Editing a minibinder against the UPF0234 protein M899_0590

The binder covers a mostly helical surface of M899_0590, a UPF0234 protein from Bdellovibrionota, where methionine and alanine side chains lie among charged and polar ones. It is an 83-residue minibinder that meets this surface with its second and fourth helices and nearby loops. All structures and binding outcomes here are computed predictions, with no experiment behind them.

Target sequence: MPSFDLVSKLDMGEMKNVVNMAQKVIAGRYDFKGSDTTIEFKGEKQLEIRADDDYKIKAALDILRAQMAKRDIGMRSIEPGEIEPSGNQKLKQMLDLKAGIDKDMGKKINKIIKDSGIKVTSSYMDEKIRVQSKNIDDLQACFQMLRAHKEVTVDLQMENMKR

Starting binder: SRPLSEEEFRVAKEVLREFLRRMAKEKGEDEEYVEAVLAVFAYMLRKHTLDEVEDKRKPLGPIFSKEEVEEIIRELREAVRNQ

The two are predicted to dock like this:
Amino acid sequence: MPSFDLVSKLDMGEMKNVVNMAQKVIAGRYDFKGSDTTIEFKGEKQLEIRADDDYKIKAALDILRAQMAKRDIGMRSIEPGEIEPSGNQKLKQMLDLKAGIDKDMGKKINKIIKDSGIKVTSSYMDEKIRVQSKNIDDLQACFQMLRAHKEVTVDLQMENMKR
Amino acid sequence: SRPLSEEEFRVAKEVLREFLRRMAKEKGEDEEYVEAVLAVFAYMLRKHTLDEVEDKRKPLGPIFSKEEVEEIIRELREAVRNQ
Repeated sequence: MPSFDLVSKLDMGEMKNVVNMAQKVIAGRYDFKGSDTTIEFKGEKQLEIRADDDYKIKAALDILRAQMAKRDIGMRSIEPGEIEPSGNQKLKQMLDLKAGIDKDMGKKINKIIKDSGIKVTSSYMDEKIRVQSKNIDDLQACFQMLRAHKEVTVDLQMENMKR
Repeated sequence: SRPLSEEEFRVAKEVLREFLRRMAKEKGEDEEYVEAVLAVFAYMLRKHTLDEVEDKRKPLGPIFSKEEVEEIIRELREAVRNQ
């Protein structure tokens, strides 16, 4: 029976490279000159963007996302919070780093699949979800629906596609 | 209402792709998101008419608000009409 494994993986070494490259791009752009705009890790599970206005925060986020794309890191690996005051007329935006399919996310994904009306079956095992169907088109639609689903707050990858 | 012809479907996909690129930029998503949403729409449009997709939007509901689906379907109807 056709099937695939649904996983969520984030390489922190690659994410560190992304942040470093984003900082270099910011340092070299004319529109950031003199603005003291930064992107930094805050612990193991967050990034912080600091800038003097929300326009520059959004531009820095765009730069970060461009670097993520170059290294094949999915956009849902970060979840931006609200733009907040940061003292001394500066603003900040915290970004949560997102990865993994724990049991709670697995339950949510299984419910999402069931509610979607797409004719597949799914089961959670060992940080993965096995998705099965007689129809390969239904498997593909399921994966793409989950990848676009607003309640799936991690980046998803398909592994072990079997016909 | 009737299913889209092959040519109407091709046009609908291209119109939808351009619309989704604008939305993805606003949502902080990339081309993979655009292609994912497009794949879900294509899947539904192979099984349903435009009116039925608007009414039976289960796979799309968590992706888009009702207002967004209505806007998308309106643009698709216009693109197909101009065919």

Each round edits the incumbent, the best design so far, and is judged against it. Edited positions always belong to the binder.

Round 1 changes P to G at position 62, in helix 4, where the proline rests against target H149. The predicted effect on binding is negative, and the starting design stays. The variant has no reliable pose to inspect, but glycine offers no side chain for packing and may loosen the helix.

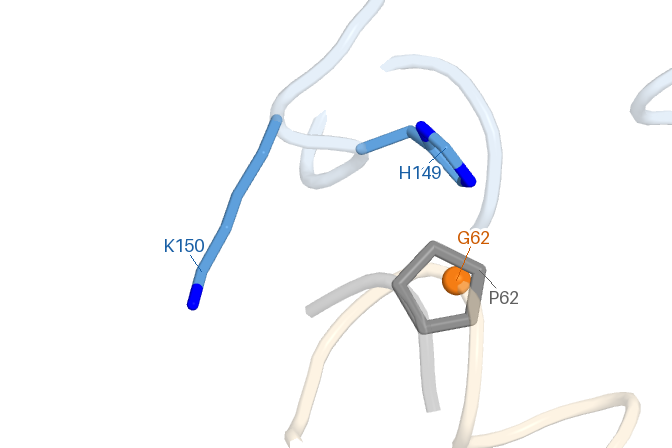
P to G at position 62, with the old side chain in gray, the new residue in orange, and target H149 and K150 in blue. In every panel, a dashed line is a polar contact in that particular model; the text goes by what most predictions agree on, which may be fewer bonds.

Round 2 changes P to A at position 59, also in helix 4, where the proline grazes target S116 and M145. Modelled binding deteriorates relative to the incumbent. The variant cannot be placed with confidence, so contacts give no explanation, though the rigid ring may help shape this part of the binder.

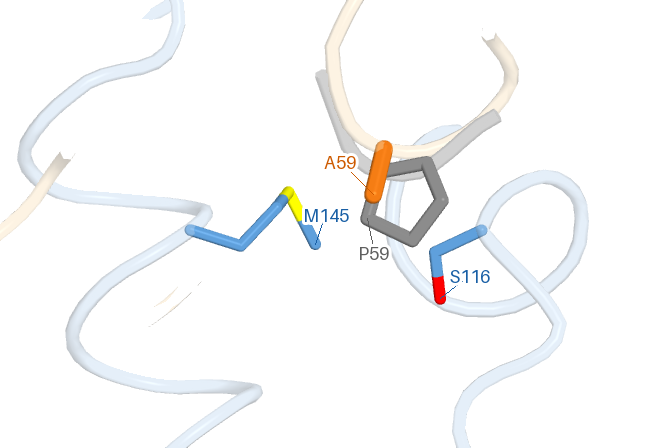
P to A at position 59, beside target S116 and M145.

Round 3 changes P to A at position 62, again replacing the proline that lies against target H149. Predicted affinity is greatly improved, and the variant becomes the incumbent. A62 packs against target M145 as well as H149, and its backbone hydrogen bonds to H149. Elsewhere, binder E32 now lies near the like charge of target D72. Alanine has a backbone NH that proline lacks, but so does glycine, so its methyl group and preference for helices probably matter too.

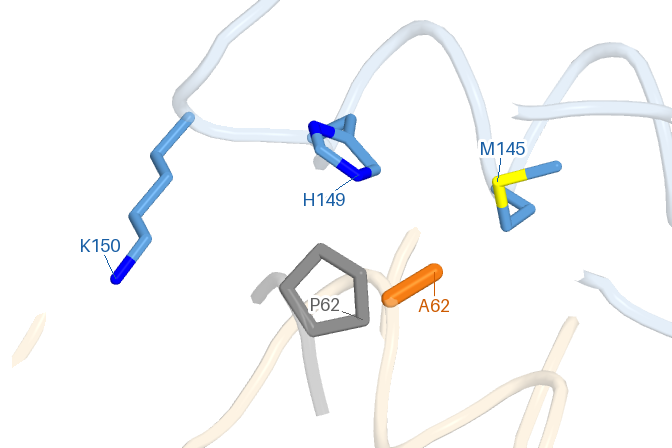
P to A at position 62, with target M145, H149 and K150.

Round 4 changes Y to M at position 33, in helix 2, where the tyrosine lies on target A148. With this edit, the modelled complex seems much more loosely bound. No dependable pose emerges. A flexible methionine may be a poor substitute for a broad, rigid ring over such a small target residue.

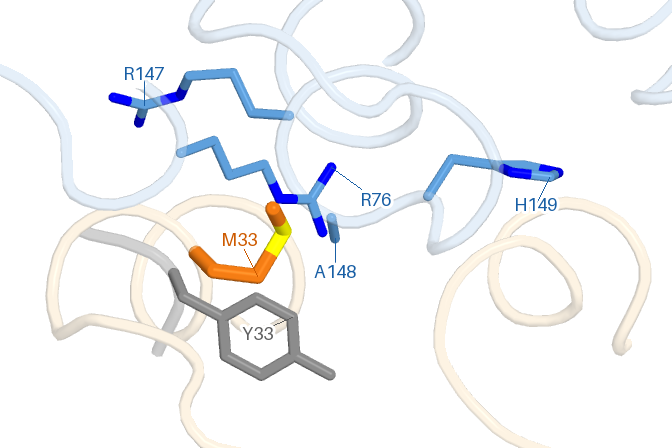
Y to M at position 33, overlaid on the incumbent's pose, with target R76, R147, A148 and H149.

Round 5 changes P to A at position 59, this time in a design carrying A62, where the proline packs against target I118. The variant's predicted engagement with the target fades sharply. A59 only brushes target S116 and M145, which suggests that the ring supplies nonpolar contact with I118 beyond a methyl group's reach.

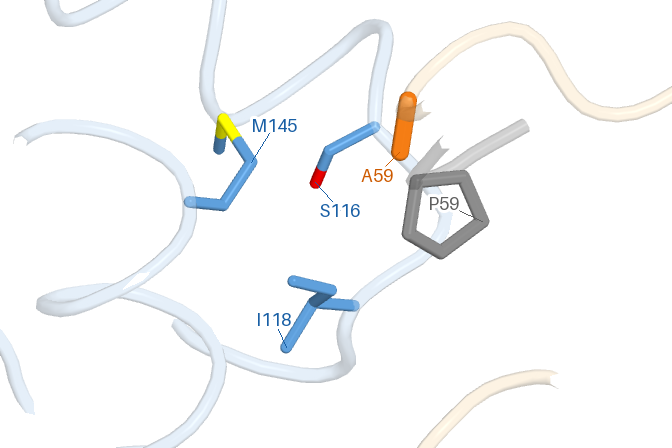
P to A at position 59, with target S116, I118 and M145.

Round 6 combines K to R at position 58, P to N at position 59 and I to F at position 63. The loop residue K58 touches target S116, while P59 and I63 in helix 4 meet target I118 and A148, respectively. The computed effect on binding is strongly negative, and the pose is uncertain. Losing the proline or crowding in an aromatic ring could each be costly, but the edits cannot be separated.

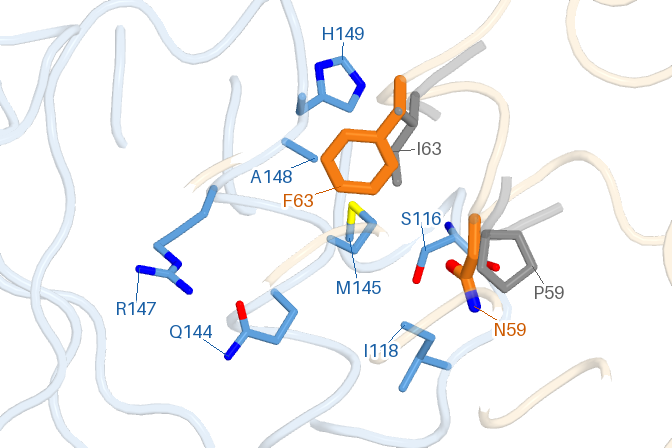
P to N at position 59 and I to F at position 63, overlaid on the incumbent's pose, with target residues including I118, M145 and A148.

Round 7 changes E to L at position 32, in helix 2. The glutamate forms a salt bridge with target R147 but also sits near the negative charge of target D72. Predicted binding improves over the incumbent, and L32 is carried forward with A62. The leucine only skims target G74 and R147, while binder K58 gains a hydrogen bond to the backbone of target D115. Relief of repulsion seems a likelier reason than packing by the leucine.

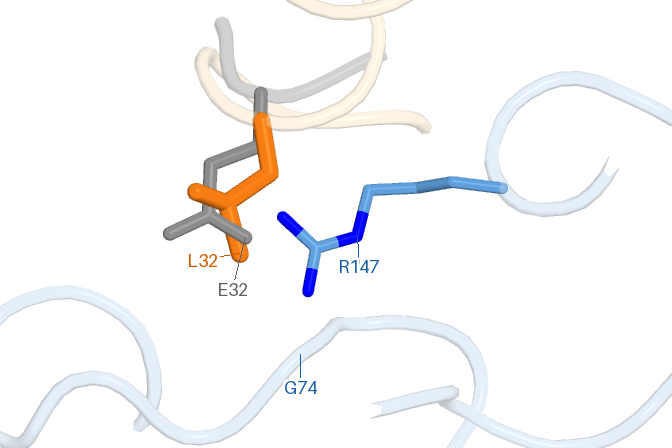
E to L at position 32, near target G74 and R147.

Round 8 changes D to N at position 30, a loop residue that leans on target M75 and hydrogen bonds to its backbone. Expected affinity is compromised, so the incumbent stands. N30 keeps the packing but loses the hydrogen bond, plausibly because a neutral amide is a weaker acceptor than a carboxylate.

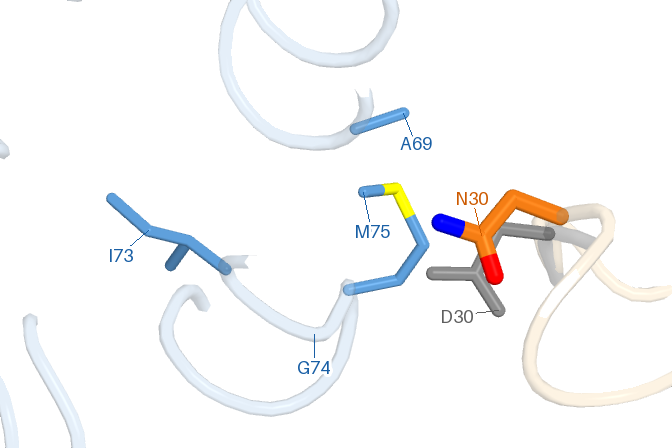
D to N at position 30, with target A69, I73, G74 and M75.

Round 9 changes I to M at position 63, where the isoleucine now sits against target M145 and A148. The computed complex seems far more loosely bound. M63 makes only glancing contact with those residues and target H149. Binder A62 gains packing on H149 but loses M145, P59 loses target I118, and K58 loses its bond to target D115. The branched isoleucine probably helps seat this whole stretch of the binder.

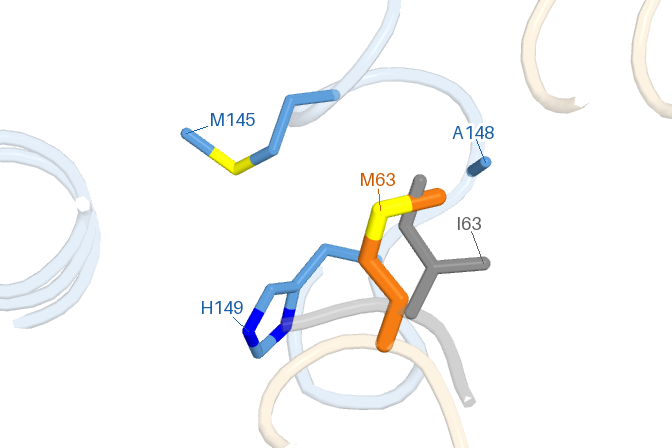
I to M at position 63, facing target M145, A148 and H149.

Round 10 makes three loop edits: G to Q at position 28, D to W at position 30 and K to Y at position 58. G28 lightly touches target R65 and M75, D30 bonds to and packs against M75, and K58 contacts target D115 and S116. Engagement is predicted to fade greatly, and no trustworthy pose results. Larger side chains may not fit these loops, and two hydrogen-bonding residues are replaced at once, so the cause stays open.

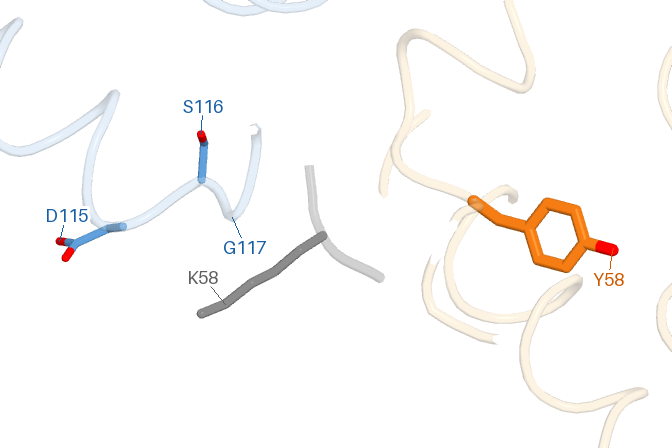
K to Y at position 58, overlaid on the incumbent's pose, with target D115, S116 and G117.

Round 11 combines D to N at position 30, L to E at position 32 and F to L at position 64. D30 holds the backbone of target M75, L32 skims target G74 and R147, and F64, in a loop, has no consistent target contact. The predicted effect on binding is positive, and all three edits enter the incumbent.

N30 still packs against target M75, E32 lies near the like charge of target D155, and L64 has no lasting contact either. Binder A36 gains packing on target A148, and I63 on target H149, while binder E29 loses its salt bridge to target R76 and K58 its bond to target D115. The edited residues' contacts do not explain the gain, particularly as N30 alone fared worse and E32 undoes an earlier improvement. L64 may let the helices settle differently, but it is never tested alone.

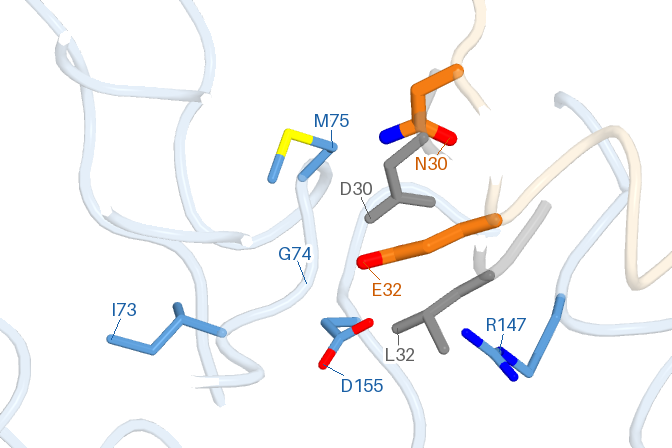
L to E at position 32 and D to N at position 30, with target residues including M75, R147 and D155.

Round 12 changes A to Q at position 36, in helix 2, where the alanine nestles against target Q144, R147 and A148. Modelled binding deteriorates severely. Q36 retains R147 and A148 but loses Q144, and binder K58 comes off target S116. The longer side chain likely pushes closely fitted surfaces apart.

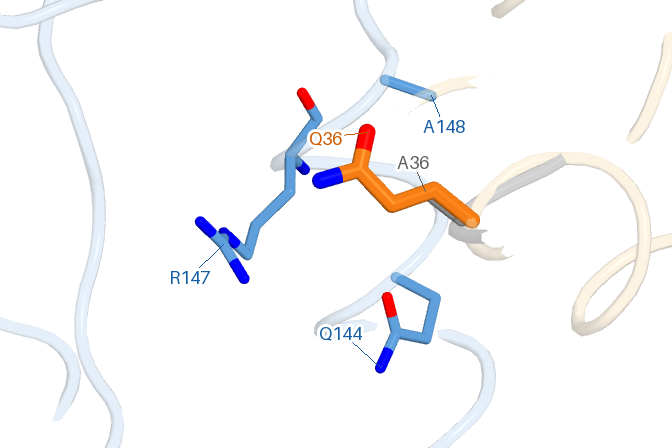
A to Q at position 36, among target Q144, R147 and A148.

Round 13 combines Y to N at position 43, K to Q at position 58 and P to T at position 59. Y43, in helix 2, covers target D137, D138 and A141 and hydrogen bonds to D138. K58 and P59 both touch target S116, and P59 also meets target I118. Predicted affinity is heavily compromised, with no reliable pose. Asparagine is probably too short to replace the tyrosine, though the other edits may share the blame.

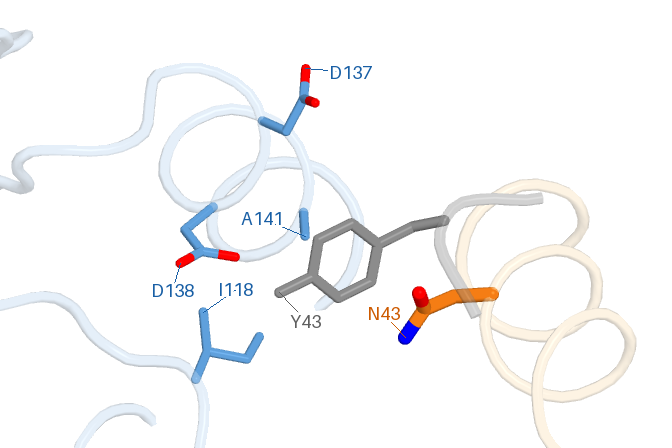
Y to N at position 43, with target I118, D137, D138 and A141.

Round 14 combines V to M at position 40, Y to F at position 43 and K to R at position 58. V40, in helix 2, rests on target Q144 and M145, Y43 bonds to target D138, and K58 touches target S116. The modelled complex seems much more loosely bound. M40 adds contact with target A141, R58 bonds to the backbone of target D115, and binder E29 regains its salt bridge, but F43 keeps only A141. The missing hydroxyl is a plausible cause, although it is not isolated here.

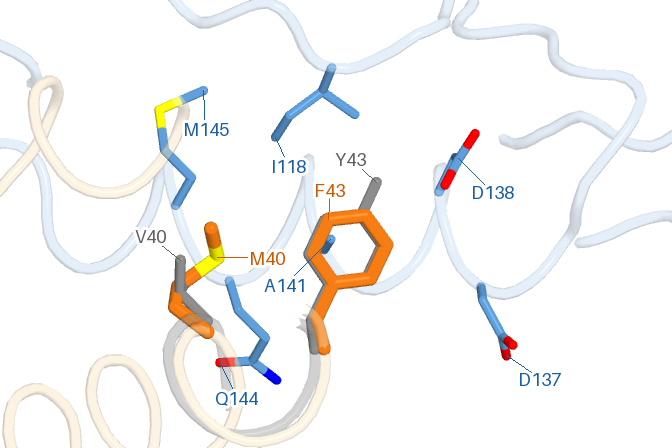
Y to F at position 43 and V to M at position 40, with target residues including D138, A141, Q144 and M145.

Round 15 combines V to M at position 37, A to T at position 39 and K to L at position 58. In helix 2, V37 grazes target A148 and A39 meets target Q144, while K58 lies on target S116. The variant's computed engagement falls steeply. M37 now packs against A148, and T39 and L58 keep their partners, but binder A36 loses target R147 and A148. Bulkier neighbours may lift A36 away from the surface.

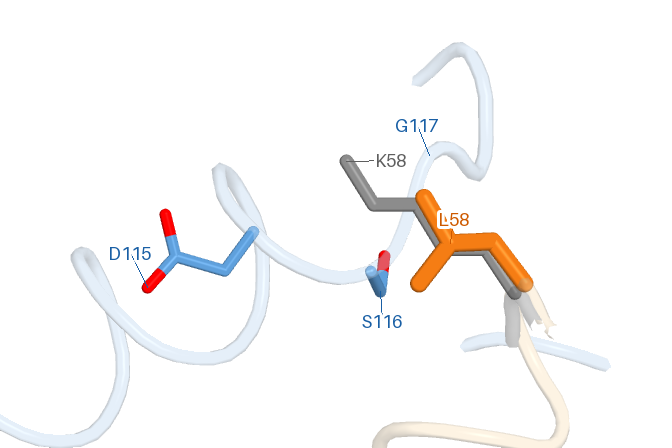
K to L at position 58, beside target D115, S116 and G117.

Round 16 changes A to D at position 36, replacing the methyl group that meets target Q144, R147 and A148. The expected effect on binding is strongly negative. D36 forms a salt bridge with R147, and binder E32 gains packing on that arginine, but position 36 no longer packs against A148. As with glutamine, a close fit seems to be worth more than a larger polar group.

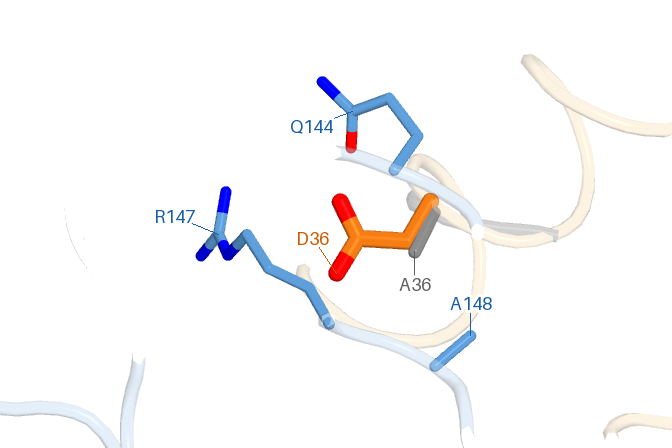
A to D at position 36, among target Q144, R147 and A148.

Round 17 combines N to H at position 30, A to S at position 39 and Y to Q at position 43. N30 touches target M75, A39 touches target Q144, and Y43 spans target D137, D138 and A141. Predicted binding deteriorates greatly, and the binder cannot be confidently positioned. Loss of the tyrosine is again a suspect, but the other edits could contribute.

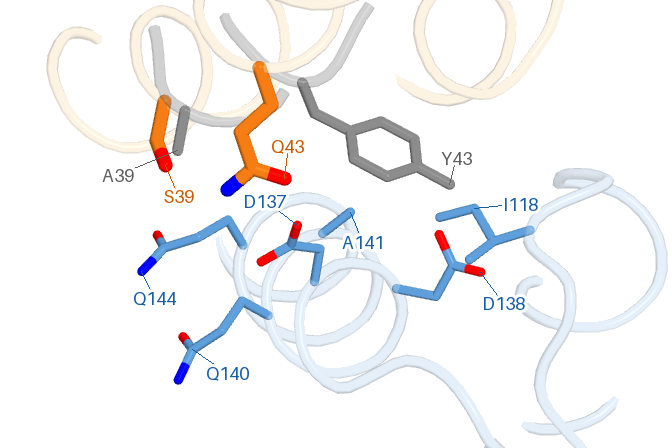
Y to Q at position 43 and A to S at position 39, with target residues including D137, D138, A141 and Q144.

The best design overall comes from round 11 and is predicted to bind far better than the start, with a confidently modelled interface. It carries D to N at position 30, P to A at position 62 and F to L at position 64, while position 32 is back to its original glutamate.

Final binder: SRPLSEEEFRVAKEVLREFLRRMAKEKGENEEYVEAVLAVFAYMLRKHTLDEVEDKRKPLGAILSKEEVEEIIRELREAVRNQ

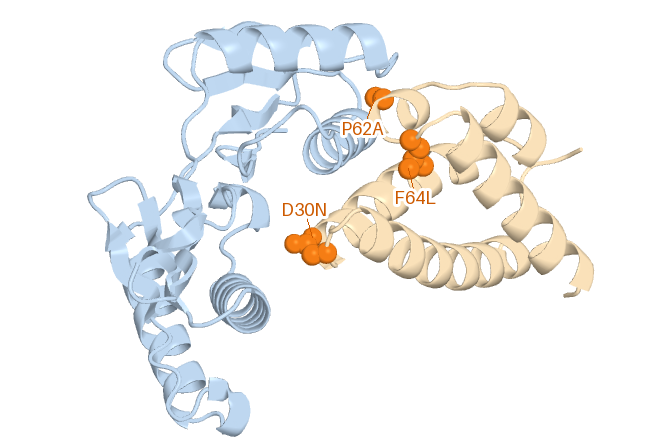
The final complex, with the target in pale blue, the binder in pale orange, and the side chains that differ from the start as orange spheres.

The predictions favor a binder that fits closely against the target's surface from D137 to H149. On binder helix 4, they favor alanine at 62, the largest single gain, for its packing on target M145 and backbone bond to target H149. Beside it, they prefer a branched isoleucine at 63 and a proline at 59 against target S116 and I118. On helix 2, they favor a small alanine at 36 and an aromatic tyrosine at 33 over target A148. Tyrosine at 43 also appears valuable, joining binder K47 in engaging target D138, though it is only ever replaced alongside other edits. The same caution applies to the binder's compact A39 and V40 and to K58.

The predictions disfavor glycine or proline at 62, alanine at 59, methionine at 33 or 63, and larger polar residues at 36, even one that adds a salt bridge. Preferences at 30 and 32 are less settled, and N30 and L64 are supported only as part of a combination. On this target, the models generally reward preserving the snug fit of both helices over adding an isolated polar contact.